Fitting a nanobody to a helical face of an AlpA family regulator

The surface that the binder covers is mostly helical: nonpolar side chains form its middle, charged and polar ones sit among them, and a loop lies at one edge. It belongs to a transcriptional regulator of the AlpA family from Chromatiaceae, and the binder is a nanobody. Every structure and every effect on binding described here is computed from models; nothing has been measured.

Target sequence: MPTCVLRLRTVLERTGYSRSGLYARIAAGLLPRPIALGARAAAWPEHDIDAVLAAMIRGATDDELRSLVSDIHARRSNFGLGANPRALATTNVSAAQETPARLRTG
Starting nanobody: EVQLVESGGGLVQTGGSLRLSCTASGSTFSNNPMGWYRQVPGTQYELVAGILNGGTTIYEDSVKGRFTISRDNAKNTLYLQMNSLKPEDTGMYYCAGLDPSKDKFSWGQGTQVTVSS

In silico complex, binder last:
């Protein structure tokens, strides 16, 4: 099985976001946090990035994206990345508006 | 600002094929998530096919095996090859792509596909 993790530069290339834009979306709960690879490397599982981008092209609202990101983080805890409920017990209560209009004409 | 222009729609008989093209201008979409959407009359848009920069593709179940999405980054063009067309594929087809600088999707104006019995 290939290990498909993406380093920051590749995530920026795949999403088109600037570094600051990417981390702003992570802080807002709209993109998943990275995982640690060794002592000093951070990366994103490719399937986590792809799942969020796929949801965006399907027209997910910000609330739906936050739920997806929360589910992604929860799955990481279930695979023994540390069962740390504090890291997962956040922010989904801040409902964003539905965003079908973001996929329609502006 | 990105502008998307679809072409390649038309009238075709059941079992026929069409190839839709979507060309971006004003900016590039070469690495951005993009998709083809169709509007079912009286309802909202549904994703038909999507493509991500890493080559991951997404298809609505009813088109799997019949439709193929692809992208030519050198030409800034997204394609949808539609084979074995059925009357239920009739609709207005739009291309759209994520514009991360504006944190929203840009949409084309659409191209009509009509599949006759």
């Amino acid at each position: 099985m290939p290990t498909c993790v993406l380093r920051l530069r590749t995530v920026l290339e795949r999403t088109g976001y600037s570094r600051s834009g990417l981390y702003a979306r992570i802080a807002a709960g709209l993109l998943p946090r990275p995982i640690a690879l060794g002592a000093r490397a951070a990366a994103w599982p490719e399937h986590d990035i792809d799942a969020v981008l796929a949801a965006m092209i399907r027209g997910a609202t910000d609330d739906e994206l936050r739920s997806l990101v929360s589910d992604i983080h929860a799955r990481r805890s279930n695979f023994g990345l540390g069962a740390n409920p504090r890291a997962l017990a956040t922010t989904n209560v801040s409902a964003a508006q539905e965003t079908p209009a973001r996929l329609r004409t502006g | 600002e990105v502008q998307l222009v679809e072409s390649g729609g038309g009238l075709v008989q059941t079992g026929g094929s069409l190839r839709l093209s979507c060309t971006a201008s004003g900016s590039t979409f070469s690495n951005n998530p993009m998709g083809w959407y169709r509007q079912v009359p009286g309802t909202q848009y549904e994703l038909v096919a999507g493509i991500l920069n890493g080559g991951t593709t997404i298809y609505e179940d009813s088109v799997k095996g019949r439709f193929t999405i692809s992208r030519d980054n050198a030409k800034n063009t997204l394609y949808l090859q539609m084979n074995s067309l059925k009357p239920e594929d009739t609709g207005m087809y739009y291309c759209a792509g994520l514009d991360p600088s504006k944190d929203k999707f840009s949409w084309g104006q659409g191209t009509q596909v009509t599949v006759s019995s």

In the starting model, the binder's P33 (CDR1) and L52 (CDR2) pack on the target's L53, while I58 (CDR2) and F105 (CDR3) pack on the target's I57. At the edges, the binder's N53 packs on the target's R14, T56 hydrogen-bonds to the target's D50, and D103 pairs with the target's R25. Each mutant is built on the running best and replaces it only if its predicted binding is stronger.

Q: What does the mutant N31D/L52Y/F105Y do, with one mutation in each CDR?
A: Predicted binding is weaker, so the starting design stays the running best. L52 had packed on the target's D50 and L53, and F105 on its M56, I57 and L103; N31 only came near E13 and R14. The model finds no reliable placement for the mutant. Perhaps the hydroxyls of Y52 and Y105 suit these largely nonpolar contacts poorly, but the three mutations cannot be separated.

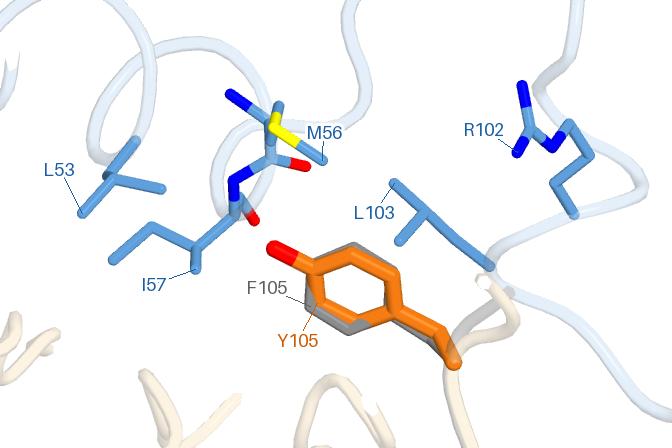
Close-up of F105Y laid onto the earlier pose, with the old side chain in gray, the new one in orange and target residues L53, M56, I57, R102 and L103 in blue. Only one of the repeated predictions is pictured each time, with dashes for its possible hydrogen bonds; the discussion ignores those that don't recur across predictions.

Q: How does N32H/G50D/L52P fare, changing CDR1 once and CDR2 twice?
A: This too is predicted to bind more weakly, and the running best is unchanged. N32 had no lasting contact with the target, G50 sat lightly near I57, and L52 packed on the target's D50 and L53. None of the new contacts can be trusted. A negative charge at binder position 50, close to nonpolar I57, is one likely problem, though L52P may matter as much.

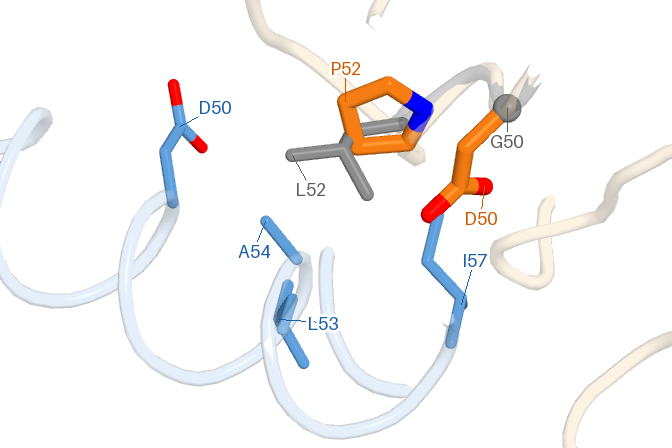
Close-up of L52P and G50D laid onto the earlier pose, near target residues D50, L53, A54 and I57.

Q: And G50S on its own, in CDR2?
A: Weaker predicted binding again; G50 is kept. Here a single mutation carries the whole effect. The glycine makes only a light approach to the target's I57, and with serine the model no longer gives a dependable pose. Even a small polar side chain may be unwelcome beside that isoleucine.

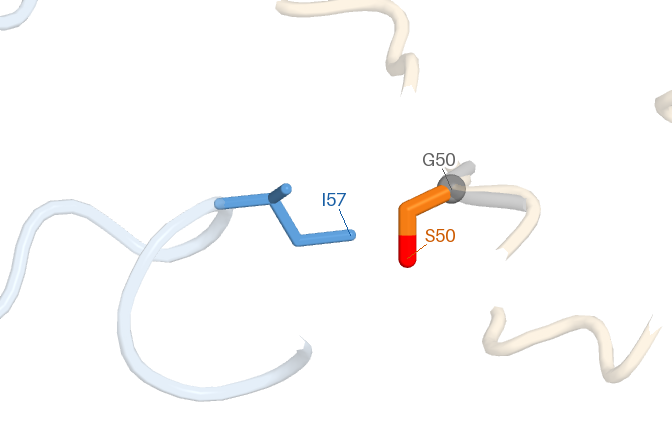
Close-up of G50S laid onto the earlier pose, near target residue I57.

Q: What follows from P33M, a single mutation in CDR1?
A: Predicted binding is stronger, and M33 joins the running best. P33 packed on the target's L53; M33 keeps that contact and adds I57, probably because its longer nonpolar side chain reaches both. The pose also shifts. The binder's Y45 now packs on the target's P100, and the binder's own P100 trades its packing on G16 and Y17 for T15 and a backbone hydrogen bond to Y17. I58 loses its contact with I57.

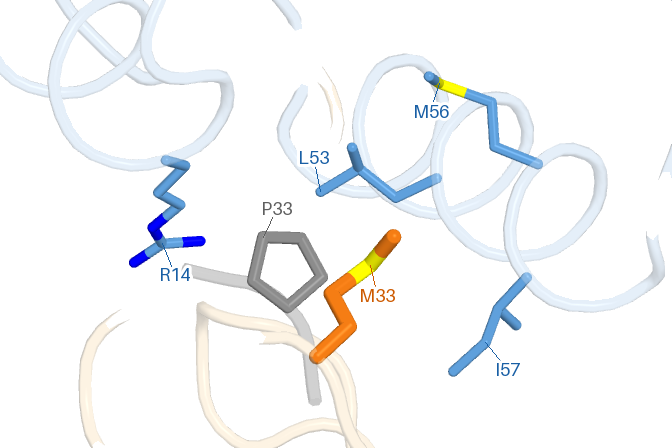
Close-up of P33M, with target residues R14, L53, M56 and I57.

Q: Does M34F/G35N/L52F, with two mutations in CDR1 and one in CDR2, change the picture?
A: Predicted binding is much weaker, and the mutant is dropped. M34 and G35 had only brushed the target's I57, while L52 packed on its D50, L53 and A54. The model cannot place the new side chains with confidence. All three are larger than those they replace, so crowding is a reasonable guess, but the blame cannot be divided.

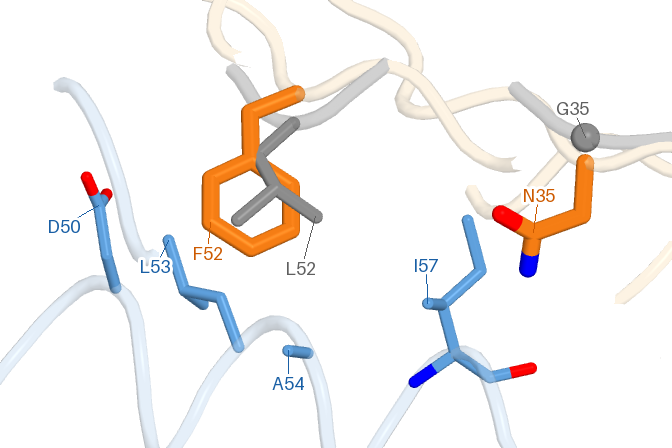
Close-up of L52F and G35N laid onto the earlier pose, near target residues D50, L53, A54 and I57.

Q: What about I58T/S101R, one mutation in CDR2 and one in CDR3?
A: Much weaker predicted binding; the running best stands. I58 had packed on the target's A54. S101 had packed on G16 and Y17 and shared a backbone-to-backbone hydrogen bond with T15. No trustworthy pose replaces these contacts. Threonine is more polar than isoleucine, and arginine is far bulkier than serine; either could be at fault.

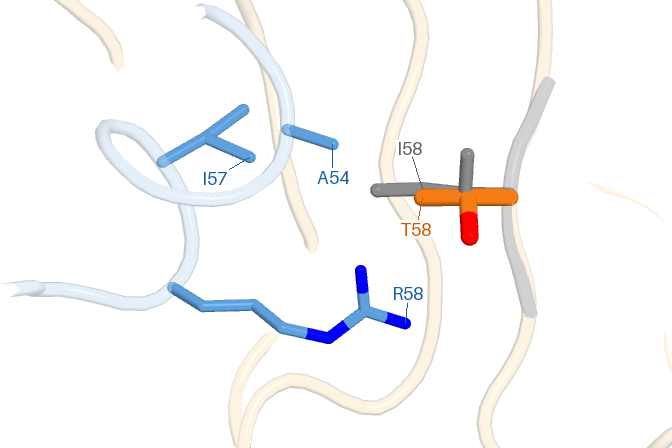
Close-up of I58T laid onto the earlier pose, near target residues A54, I57 and R58.

Q: What does N53L/S101A/F105W bring, with one mutation in CDR2 and two in CDR3?
A: Stronger predicted binding, so all three mutations are carried forward. L53 still packs on the target's R14 but gives up N53's hydrogen bond to that residue's backbone. A101 keeps its packing on G16 and Y17, though the backbone bond to T15 is absent from this model, and W105 still packs on I57. Contacts made by the binder's Y45, L52 and P100 also thin out. The contact list therefore does not explain the gain; added nonpolar surface at 53 and 105 may contribute.

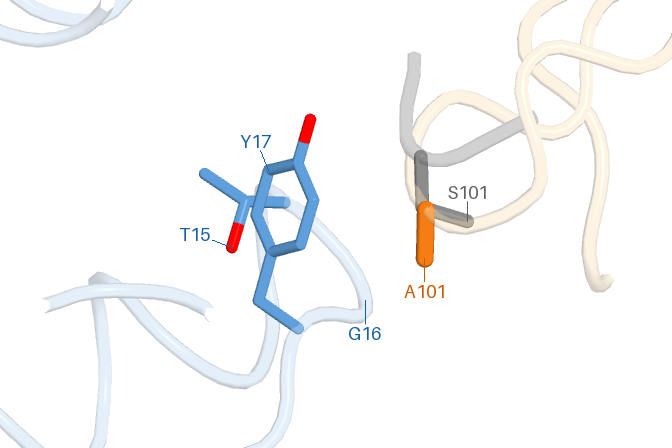
Close-up of S101A, with target residues T15, G16 and Y17.

Q: How does T28S/G35A/I58L do, with two mutations in CDR1 and one in CDR2?
A: Predicted binding is stronger, and this mutant becomes the running best. S28, like T28, has no steady contact with the target. A35 now packs on I57, where G35 had none, and L58 keeps the packing on A54. The binder's Y45 and W107 both gain contact with the target's P100. A35's small nonpolar methyl group plausibly helps, but no mutant tests it alone.

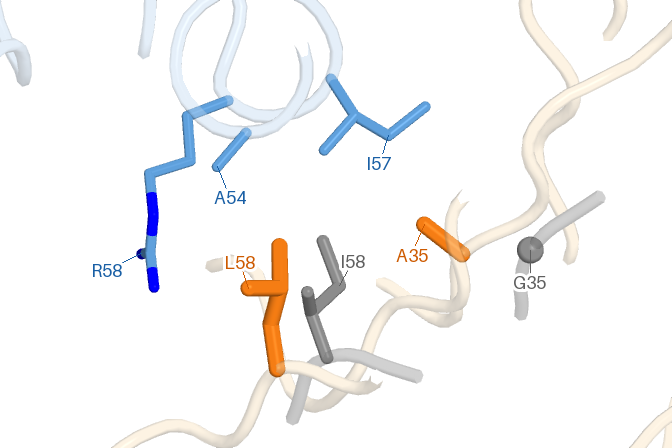
Close-up of I58L and G35A, with target residues A54, I57 and R58.

Q: What becomes of T56H/L58Q/W105F, with two mutations in CDR2 and one in CDR3?
A: Predicted binding is much weaker, and none of the three is kept. T56 had hydrogen-bonded to the target's D50 and packed on it, L58 had packed on A54, and W105 on I57. The mutant has no dependable pose. L58Q puts a polar group where a nonpolar one met an alanine, which may hurt, but the loss belongs to the set.

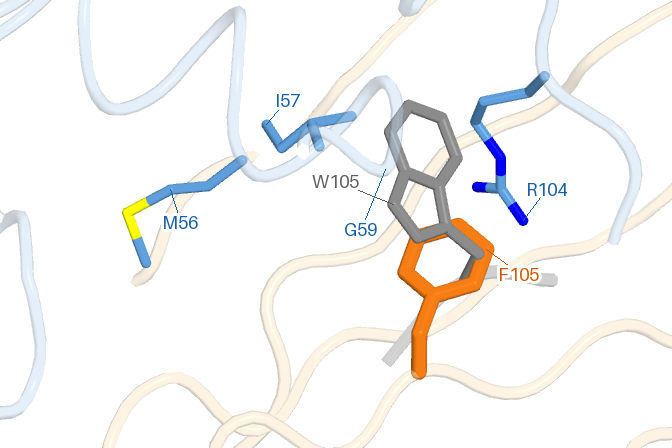
Close-up of W105F, with target residues M56, I57, G59 and R104.

Q: Is M33R/Y59G, pairing a CDR1 mutation with one in CDR2, any different from the running best?
A: Yes, its predicted binding is much weaker, and it is set aside. M33 had packed on the target's L53 and I57, whereas Y59 only came close to R58. The model offers no firm placement for either replacement. A positive charge at 33 is likely a poor match for two nonpolar side chains, though Y59G could add to the loss.

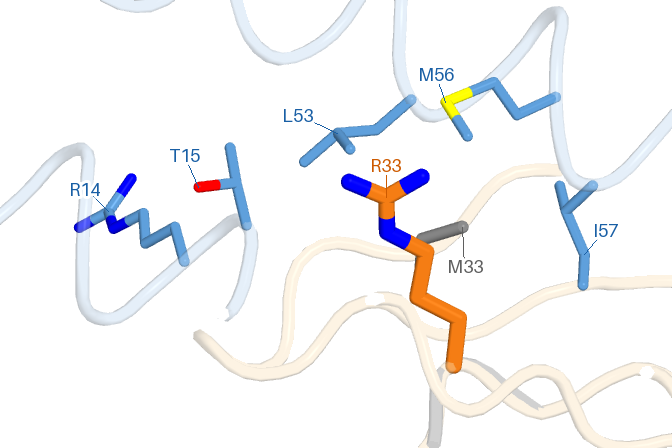
Close-up of M33R laid onto the earlier pose, near target residues R14, T15, L53, M56 and I57.

Q: Where does T56H/L98V/S106T lead, with one mutation in CDR2 and two in CDR3?
A: To much weaker predicted binding; the running best does not change. T56 had bonded to and packed on the target's D50, and L98 had packed on M56 and I57. S106 had no steady contact. Confidence in the pose is lost. Histidine is larger than threonine, and valine smaller than leucine, so both contacts may suffer, in proportions that remain unknown.

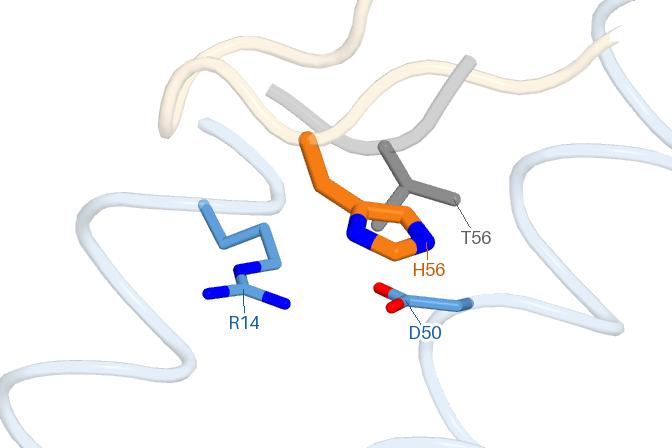
Close-up of T56H, with target residues R14 and D50.

Q: What does W105F do by itself, in CDR3?
A: Predicted binding is much weaker, so W105 stays. This time the mutation stands alone. F105 still packs on the target's I57, and the one listed loss is W107's contact with the target's P100. That seems modest for so large a drop. The smaller aromatic surface of phenylalanine may account for part of it.

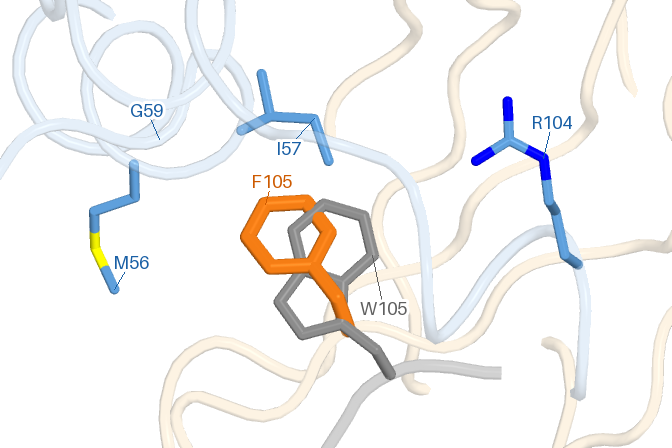
Close-up of W105F, with target residues M56, I57, G59 and R104.

Q: And Y59Q/A101V/W105S, one mutation in CDR2 and two in CDR3?
A: Much weaker predicted binding, and the mutant is not kept. S105 merely approaches the target's L103 and R104, leaving I57 without W105's packing. V101 still packs on G16 and Y17 but loses A101's backbone hydrogen bond with T15, and Q59 has no steady contact. Elsewhere, Y45 lets go of L103, and the binder's P100 lets go of T15. Serine's small, polar side chain probably cannot stand in for tryptophan, though the other mutations may contribute.

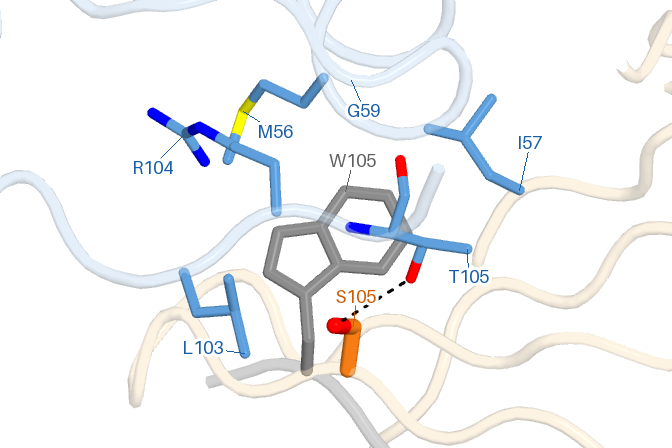
Close-up of W105S, with target residues M56, I57, G59, L103, R104 and T105.

Q: What is the effect of L53Y, a lone mutation in CDR2?
A: Predicted binding is much weaker, and the binder's L53 remains. That leucine packs on the target's R14; with tyrosine, the model gives no pose worth relying on. The old contact does not show why the drop is so large, though tyrosine is both bulkier and more polar.

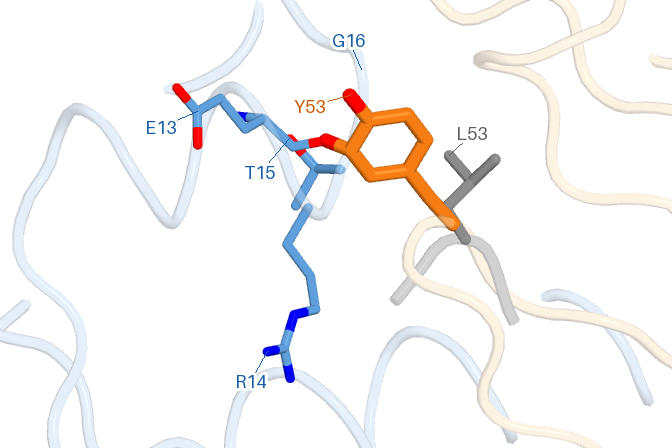
Close-up of L53Y, with target residues E13, R14, T15 and G16.

Q: How does L53F/L58V/P100T behave, with two mutations in CDR2 and one in CDR3?
A: Its predicted binding is much weaker, and the running best holds. F53 packs on the target's R14 and T15, so contact there is not lost. V58, however, only skims A54, I57 and R58. T100 hydrogen-bonds to the backbone of T15 and still packs on M56, but the packing on L53 and the backbone bond to Y17 are gone. The pose shifts, with L52 gaining A54 and I57 while Y45 loses the target's P100 and L103. Less nonpolar surface at 58 and 100 may outweigh the gains.

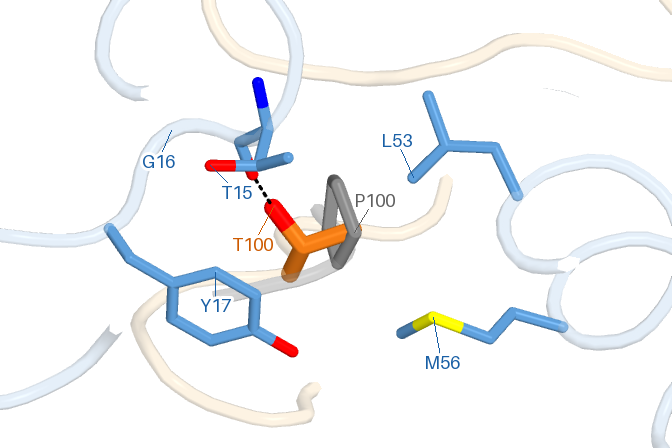
Close-up of P100T, with target residues T15, G16, Y17, L53 and M56.

Q: What happens with G54Y/T56N/L98V, two mutations in CDR2 and one in CDR3?
A: Predicted binding is much weaker, and the mutant is discarded. G54 had only come near the target's R14, T56 had bonded to D50, and L98 had packed on M56 and I57. The new arrangement cannot be modelled with confidence. The shorter V98 may fill its nonpolar site less well, but Y54 and N56 are equally open to suspicion.

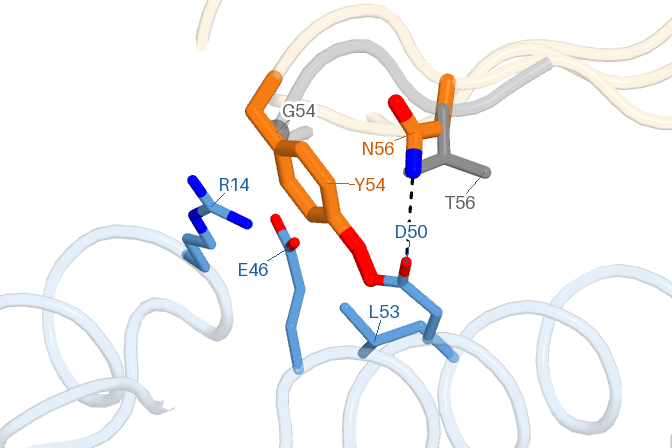
Close-up of G54Y and T56N, with target residues R14, E46, D50 and L53.

Q: Does M33P/A101S/W105F, one mutation in CDR1 and two in CDR3, hold up?
A: No, predicted binding is much weaker, and the running best stays. M33 had packed on the target's L53 and I57, A101 on G16 and Y17, and W105 on I57. No reliable pose emerges. Since W105F alone also brings a large drop, the smaller ring probably accounts for some of this one; the shares of P33 and S101 are unknown.

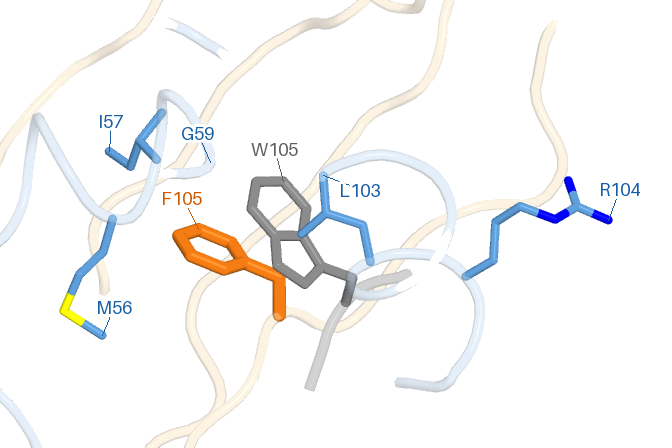
Close-up of W105F, with target residues M56, I57, G59, L103 and R104.

Q: What does S30R/G54W do, with one mutation in CDR1 and one in CDR2?
A: Predicted binding is stronger, and both mutations enter the running best. W54 packs on the target's L6, T10, V11, R14, I49 and L53, where G54 had only approached R14. R30 makes a backbone hydrogen bond to R14, though its positive charge lies close to that residue's own. The pose shifts, and N31's side chain now hydrogen-bonds to the backbones of E13 and R14. Some contacts go, including Y45 with the target's P100. W54's broad aromatic surface is the likelier source of the gain, but the pair was not separated.

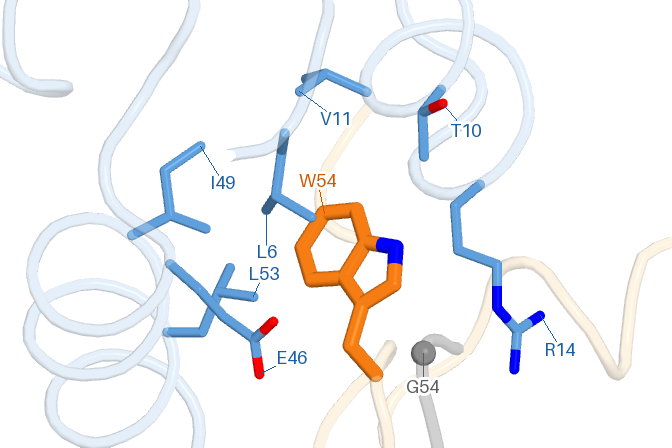
Close-up of G54W, with target residues L6, T10, V11, R14, E46, I49 and L53.

The overall best is this last mutant, which carries T28S, S30R, P33M, G35A, N53L, G54W, I58L, S101A and F105W. Its predicted binding is much stronger than that of the starting design, and its modelled interface is confident.

Final nanobody: EVQLVESGGGLVQTGGSLRLSCTASGSSFRNNMMAWYRQVPGTQYELVAGILLWGTTLYEDSVKGRFTISRDNAKNTLYLQMNSLKPEDTGMYYCAGLDPAKDKWSWGQGTQVTVSS

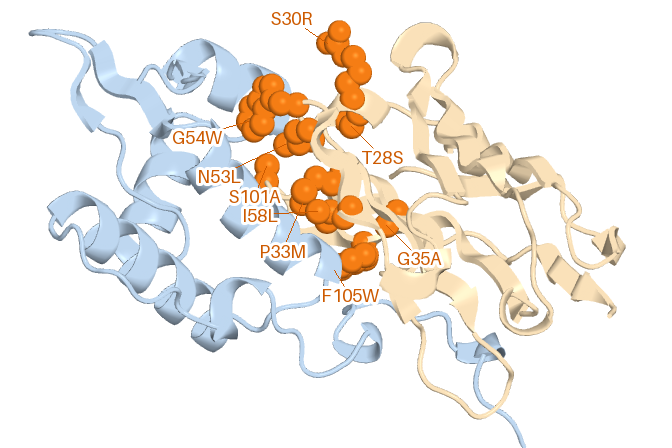
The whole final complex, with the target in pale blue, the binder in pale orange and the side chains that differ from the start as orange spheres.

Q: What does this target want from a binder?
A: The predictions favor nonpolar side chains over the target's L53, A54, M56 and I57. Position 33 is best served by methionine, which alone improves on proline; arginine there fails in company. Position 105 wants tryptophan, since phenylalanine alone costs much. Leucine suits 52, 58 and 98, although its replacements there were only tried alongside other mutations. Position 50 should stay glycine: serine alone weakens predicted binding, and aspartate fares no better in a group.

Near the target's R14, leucine at 53 is favored over tyrosine, while phenylalanine remains unresolved. Tryptophan at 54 covers a wide patch, but its gain came together with S30R, and tyrosine there failed only in company. Threonine at 56 is worth keeping for its hydrogen bond to the target's D50, and small alanine at 101 for its fit against G16 and Y17. The things to avoid are polar or charged groups facing the nonpolar helix residues, and a smaller side chain in place of W105.